The target is a DUF2917 domain-containing protein from Chitinimonas taiwanensis.

Target sequence: MQQSYRLSKESLLTLPTRAGSCIAVESGVIWFTAAGADIVLGRGHSYQLAQDEALLIQALADTHFSLRSEARTPNLPLRLANLFGRNKLLSH

Starting minibinder sequence: SRREEIAREAFRYMRIYRAAKEQKDEDPEAYEAAKERYELAVRRIEENGLSEEEVRRIVDRLMRERQ

The predicted pose of the binder on its target:
Amino acid sequence: MQQSYRLSKESLLTLPTRAGSCIAVESGVIWFTAAGADIVLGRGHSYQLAQDEALLIQALADTHFSLRSEARTPNLPLRLANLFGRNKLLSH
Amino acid sequence: SRREEIAREAFRYMRIYRAAKEQKDEDPEAYEAAKERYELAVRRIEENGLSEEEVRRIVDRLMRERQ
Repeated sequence: MQQSYRLSKESLLTLPTRAGSCIAVESGVIWFTAAGADIVLGRGHSYQLAQDEALLIQALADTHFSLRSEARTPNLPLRLANLFGRNKLLSH
Repeated sequence: SRREEIAREAFRYMRIYRAAKEQKDEDPEAYEAAKERYELAVRRIEENGLSEEEVRRIVDRLMRERQ
């Protein structure tokens, strides 16, 4: 599922997010802190979120960005299997 | 206080500027936006007469509160 957001320069948005969601900037520049790291994204850049959290997003310029969230299903084992599948080159 | 808010703003934009500077070659638009806002925050410190020692003390306290 994908949702689009528009923020004017200097505005703030609190945005609940889930692990695995991806923020992508179509225009402008945003800043937020995710998992203790400062993230600044400009046009054409994206960031995949590592954990569930409510982000406080600040626009540094008039910004259009999207949030792509996975459909809510209890499929954590499948997601872990994909990660472990990449890392299973050495296991079997 | 007003002085505390000015220092907090400068600390926030310093963090933003550092993060954007690390990616300057990959994301120059983000760098320029972050640089501009940081420079404005520093100018506000100077206009309100905050000393470097006062700003450092406030920033040190804010960093401890984030812990």

All structures and binding effects here are computed estimates that await experimental testing.

## Trial 1

Problem: What does p.Ile16Val/p.Glu36Leu, in the binder's first two helices, do to the starting design?

Solution: Predicted binding is far weaker, with no reliable pose, so the starting design remains the parent. Binder Ile16 rests against target Trp31 and Leu60, while Glu36 has no steady partner. Valine, one carbon smaller, may cover that hydrophobic patch poorly, though the edits are not separated.

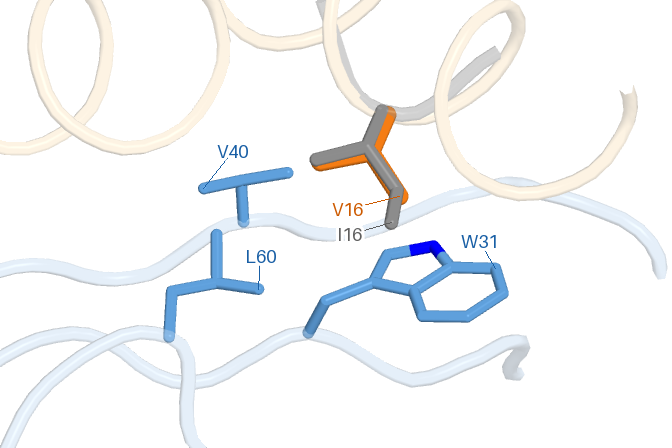
The p.Ile16Val edit, old side chain gray and new orange, with target Trp31, Val40 and Leu60 in blue. In every panel, a dashed line is a polar contact in that particular model; the text goes by what most predictions agree on, which may be fewer bonds.

## Trial 2

Problem: How does p.Gln23Arg/p.Glu29Asp, lengthening a helix 1 side chain and shortening one in helix 2, fare?

Solution: The modelled interface improves, and this becomes the parent. Where Gln23 only grazes target Val40, Arg23 hydrogen-bonds to its backbone. Asp29 keeps the salt bridge to target Arg43 but gives up packing against target Val29, and binder Ala30 now meets Val40. Arginine's reach plausibly helps, although either edit could contribute.

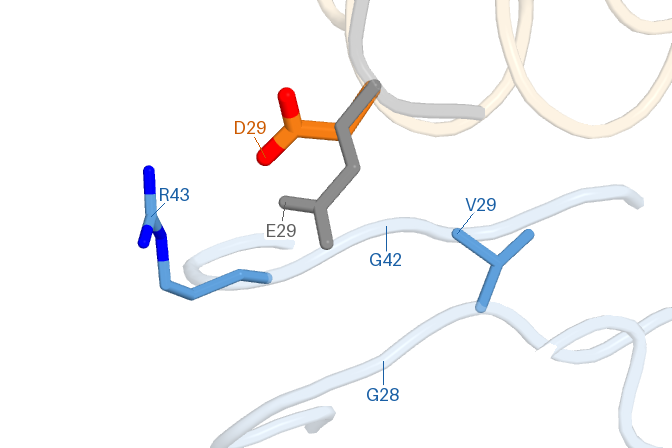
The p.Glu29Asp edit beside target Val29, Gly42 and Arg43.

## Trial 3

Problem: In helix 1, p.Arg2Glu/p.Phe11Tyr reverses a charge and adds a hydroxyl. What follows?

Solution: Predicted binding is essentially unchanged, and the parent stays. Neither position engages the target steadily before or after, which probably explains the indifference.

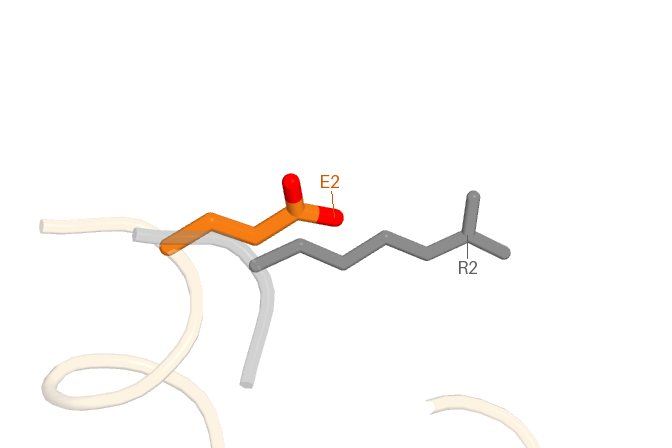
The p.Arg2Glu edit, with no target residue near enough to draw.

## Trial 4

Problem: What happens when p.Tyr13Phe/p.Asp29Leu makes helices 1 and 2 less polar?

Solution: The variant comes out far behind in the prediction. Without a hydroxyl, Phe13 cannot make Tyr13's hydrogen bond to target Gln58, and uncharged Leu29 loses the salt bridge to target Arg43. Binder Ala30 and Ala33 also lose their packing. Either missing polar link could have helped align the helices.

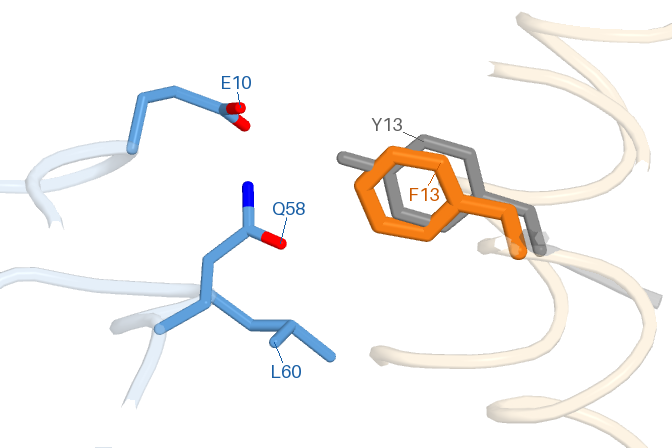
The p.Tyr13Phe edit near target Glu10, Gln58 and Leu60.

## Trial 5

Problem: With p.Arg8Val/p.Phe11Tyr/p.Arg44Thr, helices 1 and 2 each shed an arginine. How does the model respond?

Solution: Predicted binding is far stronger, and all three edits carry forward. None of these positions holds a steady target contact before or after, so direct contacts do not explain the gain. Elsewhere, binder Arg12 regains a hydrogen bond to target Gln58, and binder Tyr13 packs against that same residue. Since Tyr11 also appears in the neutral third trial, the arginine replacements seem the likelier cause.

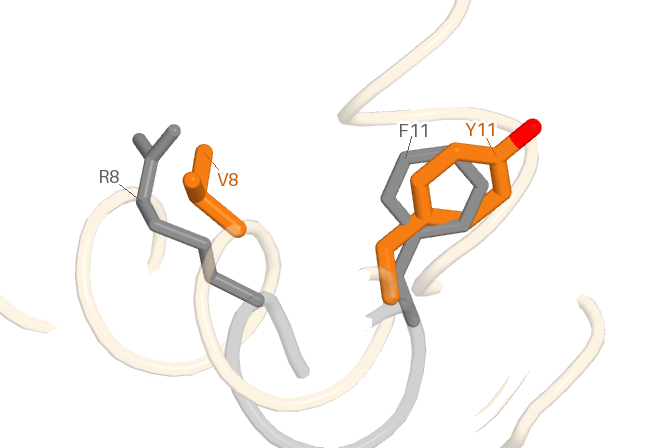
The p.Arg8Val/p.Phe11Tyr edits, with no target residue within drawing range.

## Trial 6

Problem: Where does p.Arg23Ser/p.Asp27Gln/p.Ala34Ser, spanning helix 1, the loop and helix 2, leave the design?

Solution: The modelled interface deteriorates sharply. Ser23 loses arginine's hydrogen bond to the target's Val40 backbone, although Gln27 bonds to the backbones of both Val40 and Gly42. Ser34 merely brushes the target. Binder Ala30 changes partners, Ala33 leaves target Val29, and Glu36 loses the parent's salt bridge to target Lys9. Perhaps the loop's new contacts cannot compensate for an unsettled helix 2.

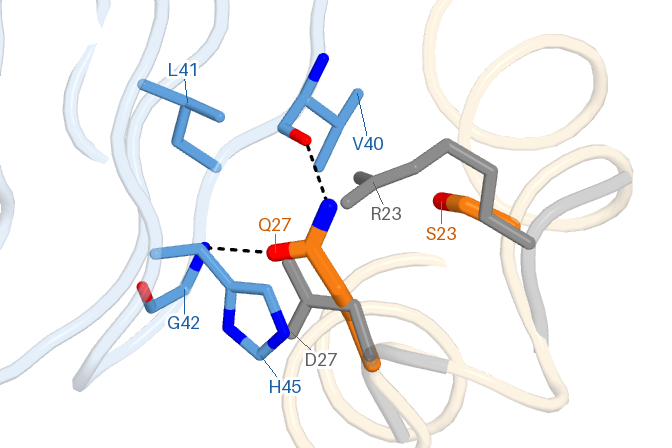
The p.Arg23Ser/p.Asp27Gln edits beside target Val40, Leu41, Gly42 and His45.

## Trial 7

Problem: What comes of p.Ala20Trp/p.Arg23Met/p.Arg37Ile, which places large hydrophobic groups on helices 1 and 2?

Solution: By the model, this design is far less likely to bind, and its placement is uncertain. In the parent, Ala20 and Arg23 engage target Val40, while Arg37 pairs with target Glu10. Methionine and isoleucine cannot reproduce the arginines' polar bonds, and tryptophan may overfill alanine's space.

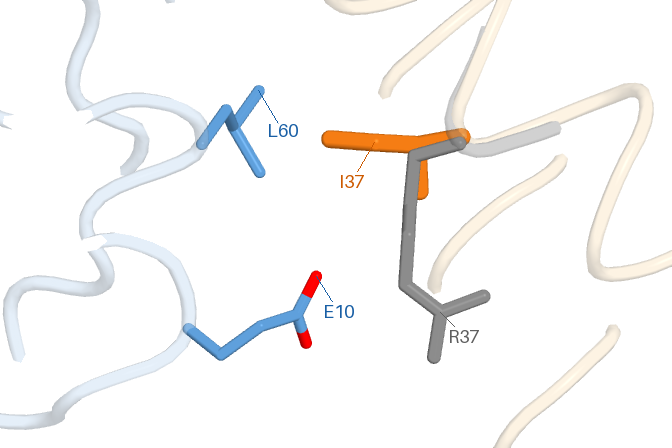
The p.Arg37Ile edit laid onto the parent's pose, near target Glu10 and Leu60.

## Trial 8

Problem: How about p.Ala19Leu/p.Ala20Val/p.Asp27Ala, in helix 1 and the following loop?

Solution: It falls far behind in the prediction, without a dependable pose. The parent's Ala19 and Ala20 lie against target Asp38 and Val40, respectively, and its Asp27 hydrogen-bonds to the target's Gly42 backbone. Branched side chains may hold the helix too far out, while Ala27 lacks the side-chain oxygen that bond requires.

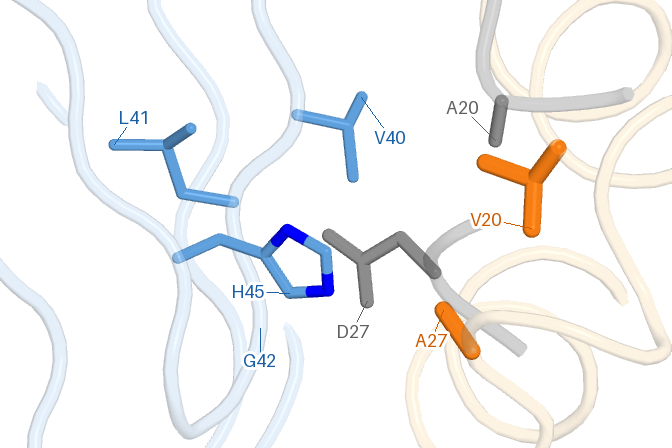
The p.Ala20Val/p.Asp27Ala edits with target Val40, Leu41, Gly42 and His45.

## Trial 9

Problem: In the loop and helix 2, p.Asp27Glu/p.Ala34Leu adds size at constant charge. What is the effect?

Solution: Expected binding is much weaker, and no convincing complex emerges. Binder Asp27 fits against target Gly42 and His45, while Ala34 skims target Leu60. Glutamate's extra carbon could misplace the acid group, or leucine could crowd the interface.

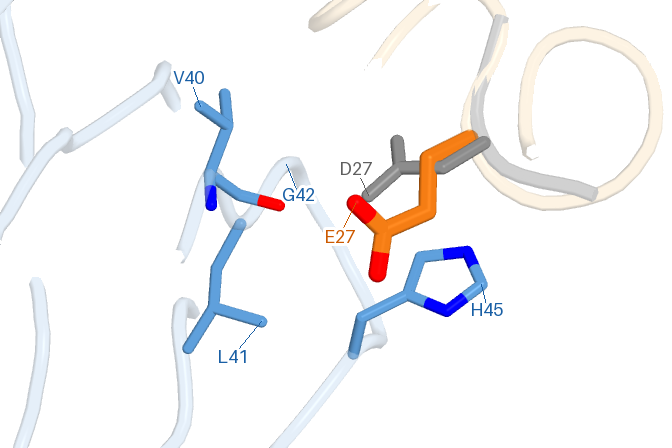
The p.Asp27Glu edit near target Val40, Leu41, Gly42 and His45.

## Trial 10

Problem: Within helix 2 alone, how does p.Ala34Val/p.Glu36Asn compare with the parent?

Solution: The modelled interface deteriorates. Val34 gains packing against target Val40, but binder Ala20 loses it, and Tyr13 stops packing against target Gln58. Neutral Asn36 also gives up the salt bridge to target Lys9. These losses seem to outweigh the gains, which include binder Ile16 reaching target Asp38.

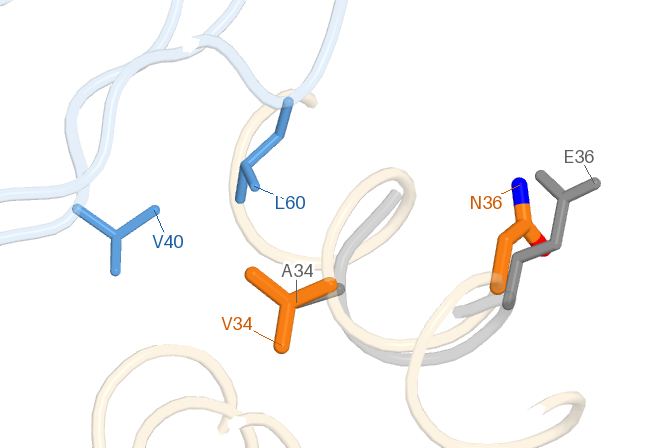
The p.Ala34Val/p.Glu36Asn edits with target Val40 and Leu60, the parent laid onto the new pose.

## Trial 11

Problem: What should we expect from p.Ala19Ile/p.Asp29Glu/p.Ala33Glu, across helices 1 and 2?

Solution: Predicted binding weakens greatly, leaving no trustworthy pose. Binder Ala19 sits against target Asp38, and Ala33 against target Val29; Asp29 makes only glancing contact in this parent. Because the starting design accommodates Glu29, suspicion falls on the alanine replacements, which add bulk and put a charge beside a hydrophobic residue.

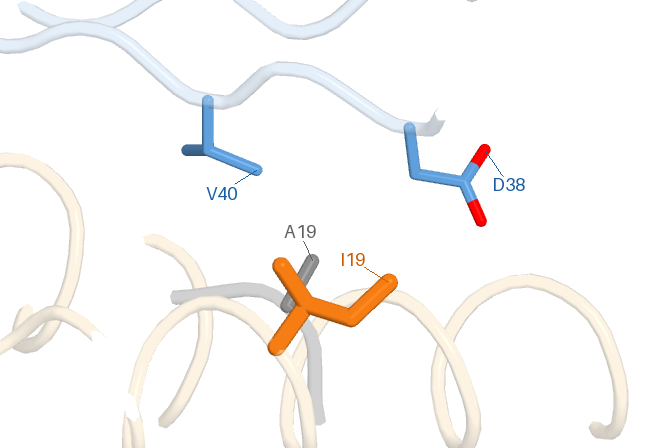
The p.Ala19Ile edit laid onto the parent's pose, beside target Asp38 and Val40.

## Trial 12

Problem: What results when p.Arg12His/p.Arg37Ser shortens a side chain in each of the first two helices?

Solution: The variant comes out ahead in the prediction and becomes the parent. His12 preserves arginine's packing with target Trp31 and hydrogen bond to target Gln58, and adds contact with target Leu89. A compact polar ring may suit this mixed surface. Ser37 surrenders the salt bridge to target Glu10, but binder Tyr13 now hydrogen-bonds to that acid, while losing its packing against Gln58. Neither edit can be credited alone.

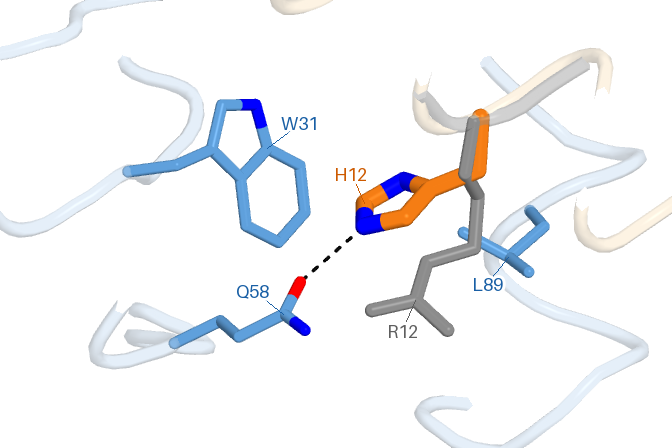
The p.Arg12His edit with target Trp31, Gln58 and Leu89, the previous parent laid onto the new pose.

## Trial 13

Problem: Each helix receives one edit in p.Glu5Asp/p.Asp29Pro/p.Leu62Phe. How does that go?

Solution: The modelled interface deteriorates severely. Pro29 loses the salt bridge to target Arg43, binder Ala30 leaves target Val40 and Leu41, and Glu36 parts from target Lys9. Binder positions 5 and 62 have at most faint contact in either design, so disturbance of helix 2 by proline is a plausible, unproven explanation.

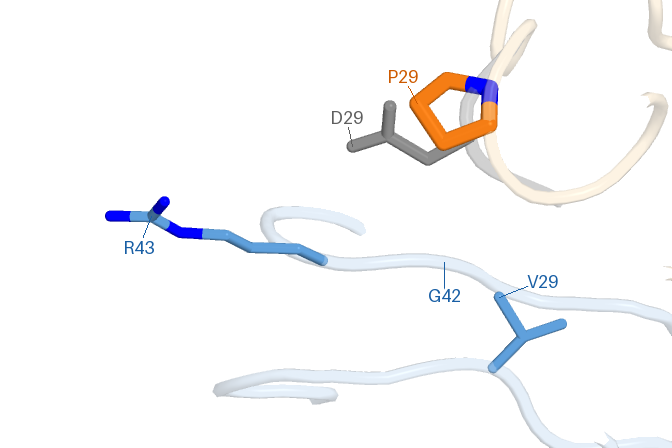
The p.Asp29Pro edit near target Val29, Gly42 and Arg43.

## Trial 14

Problem: What does p.Ala20Lys/p.Ala30Tyr, replacing alanines in helices 1 and 2, bring?

Solution: Binding becomes far less likely by the model, which cannot settle on a pose. Both parent alanines nestle against target Val40, and Ala30 also meets target Leu41. Spaces that suit methyl groups probably cannot take a long charged chain or an aromatic ring.

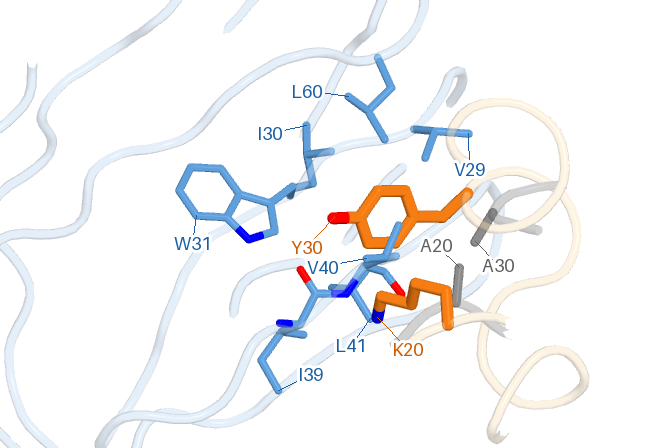
The p.Ala20Lys/p.Ala30Tyr edits laid onto the parent's pose, among target Val29, Trp31, Val40 and Leu41.

## Trial 15

Problem: How does the design respond to p.Arg15Tyr/p.Arg23Val/p.Arg66Leu, in helices 1 and 3?

Solution: It trails far behind in the prediction, with no credible docking. The parent's Arg15 forms a salt bridge with target Asp38 and a hydrogen bond with target His92. Its Arg23 bonds to the target's Val40 backbone, and its Arg66 to target Asn87. The replacements lack arginine's charge and flexible reach, though the cost of each is unknown.

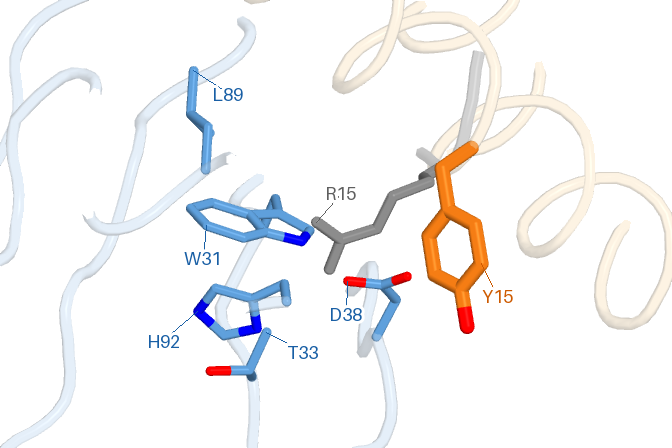
The p.Arg15Tyr edit laid onto the parent's pose, near target Trp31, Asp38 and His92.

## Trial 16

Problem: What changes with p.Arg23His/p.Ala30Gly, on either side of the binder's first loop?

Solution: Computed binding is far weaker, and the pose is unresolved. Histidine may fall short of the target's Val40 backbone, which Arg23 reaches. Glycine removes the methyl group resting against target Val40 and Leu41 and may also loosen helix 2.

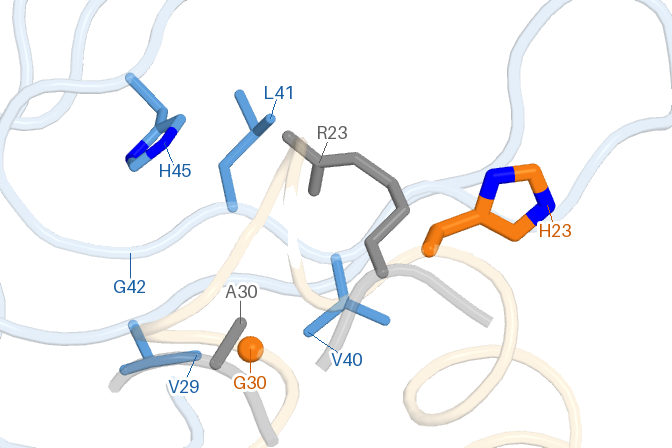
The p.Arg23His/p.Ala30Gly edits laid onto the parent's pose, with target Val29, Val40 and Leu41.

## What this target wants

The best design comes from trial 12 and stands far ahead of the start in the prediction, carrying p.Arg8Val/p.Phe11Tyr/p.Arg12His/p.Gln23Arg/p.Glu29Asp/p.Arg37Ser/p.Arg44Thr.

Final sequence: SRREEIAVEAYHYMRIYRAAKERKDEDPDAYEAAKESYELAVRTIEENGLSEEEVRRIVDRLMRERQ

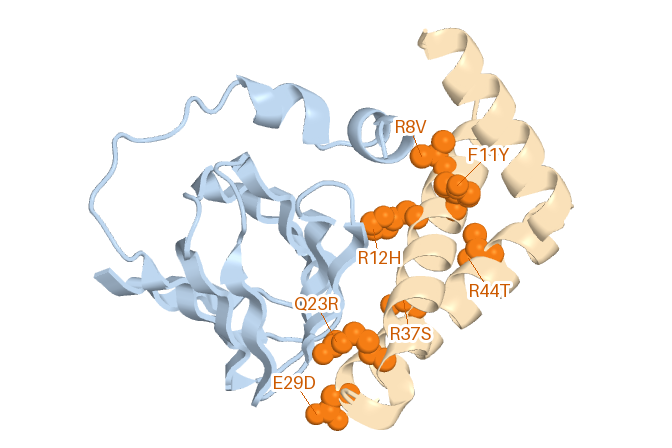
The final complex, target pale blue and binder pale orange, with side chains changed from the start as orange spheres.

The predictions favor hydrophobic cover at the binder's Ile16, over target Trp31 and Leu60, with a ring that both packs and hydrogen-bonds at binder position 12. In the confidently modelled final complex, binder Val8 also lies against target Leu89 and Leu90, and binder Met63 and Arg66 join it on Leu90.

They also favor matched polar partners. Binder Arg15, Asp29 and Glu36 pair with target Asp38, Arg43 and Lys9, respectively. The binder's Tyr13 hydrogen-bonds to target Glu10 and Gln58, while its long Arg23 and short Asp27 hold the target backbone at Val40 and Gly42.

Where the helices approach the target closely, at binder positions 19, 20, 30, 33 and 34, the predictions favor keeping alanine. They argue against bulk there, against glycine or proline early in helix 2, and against stripping those polar links. Because the edits come in groups, each single-position preference remains an inference.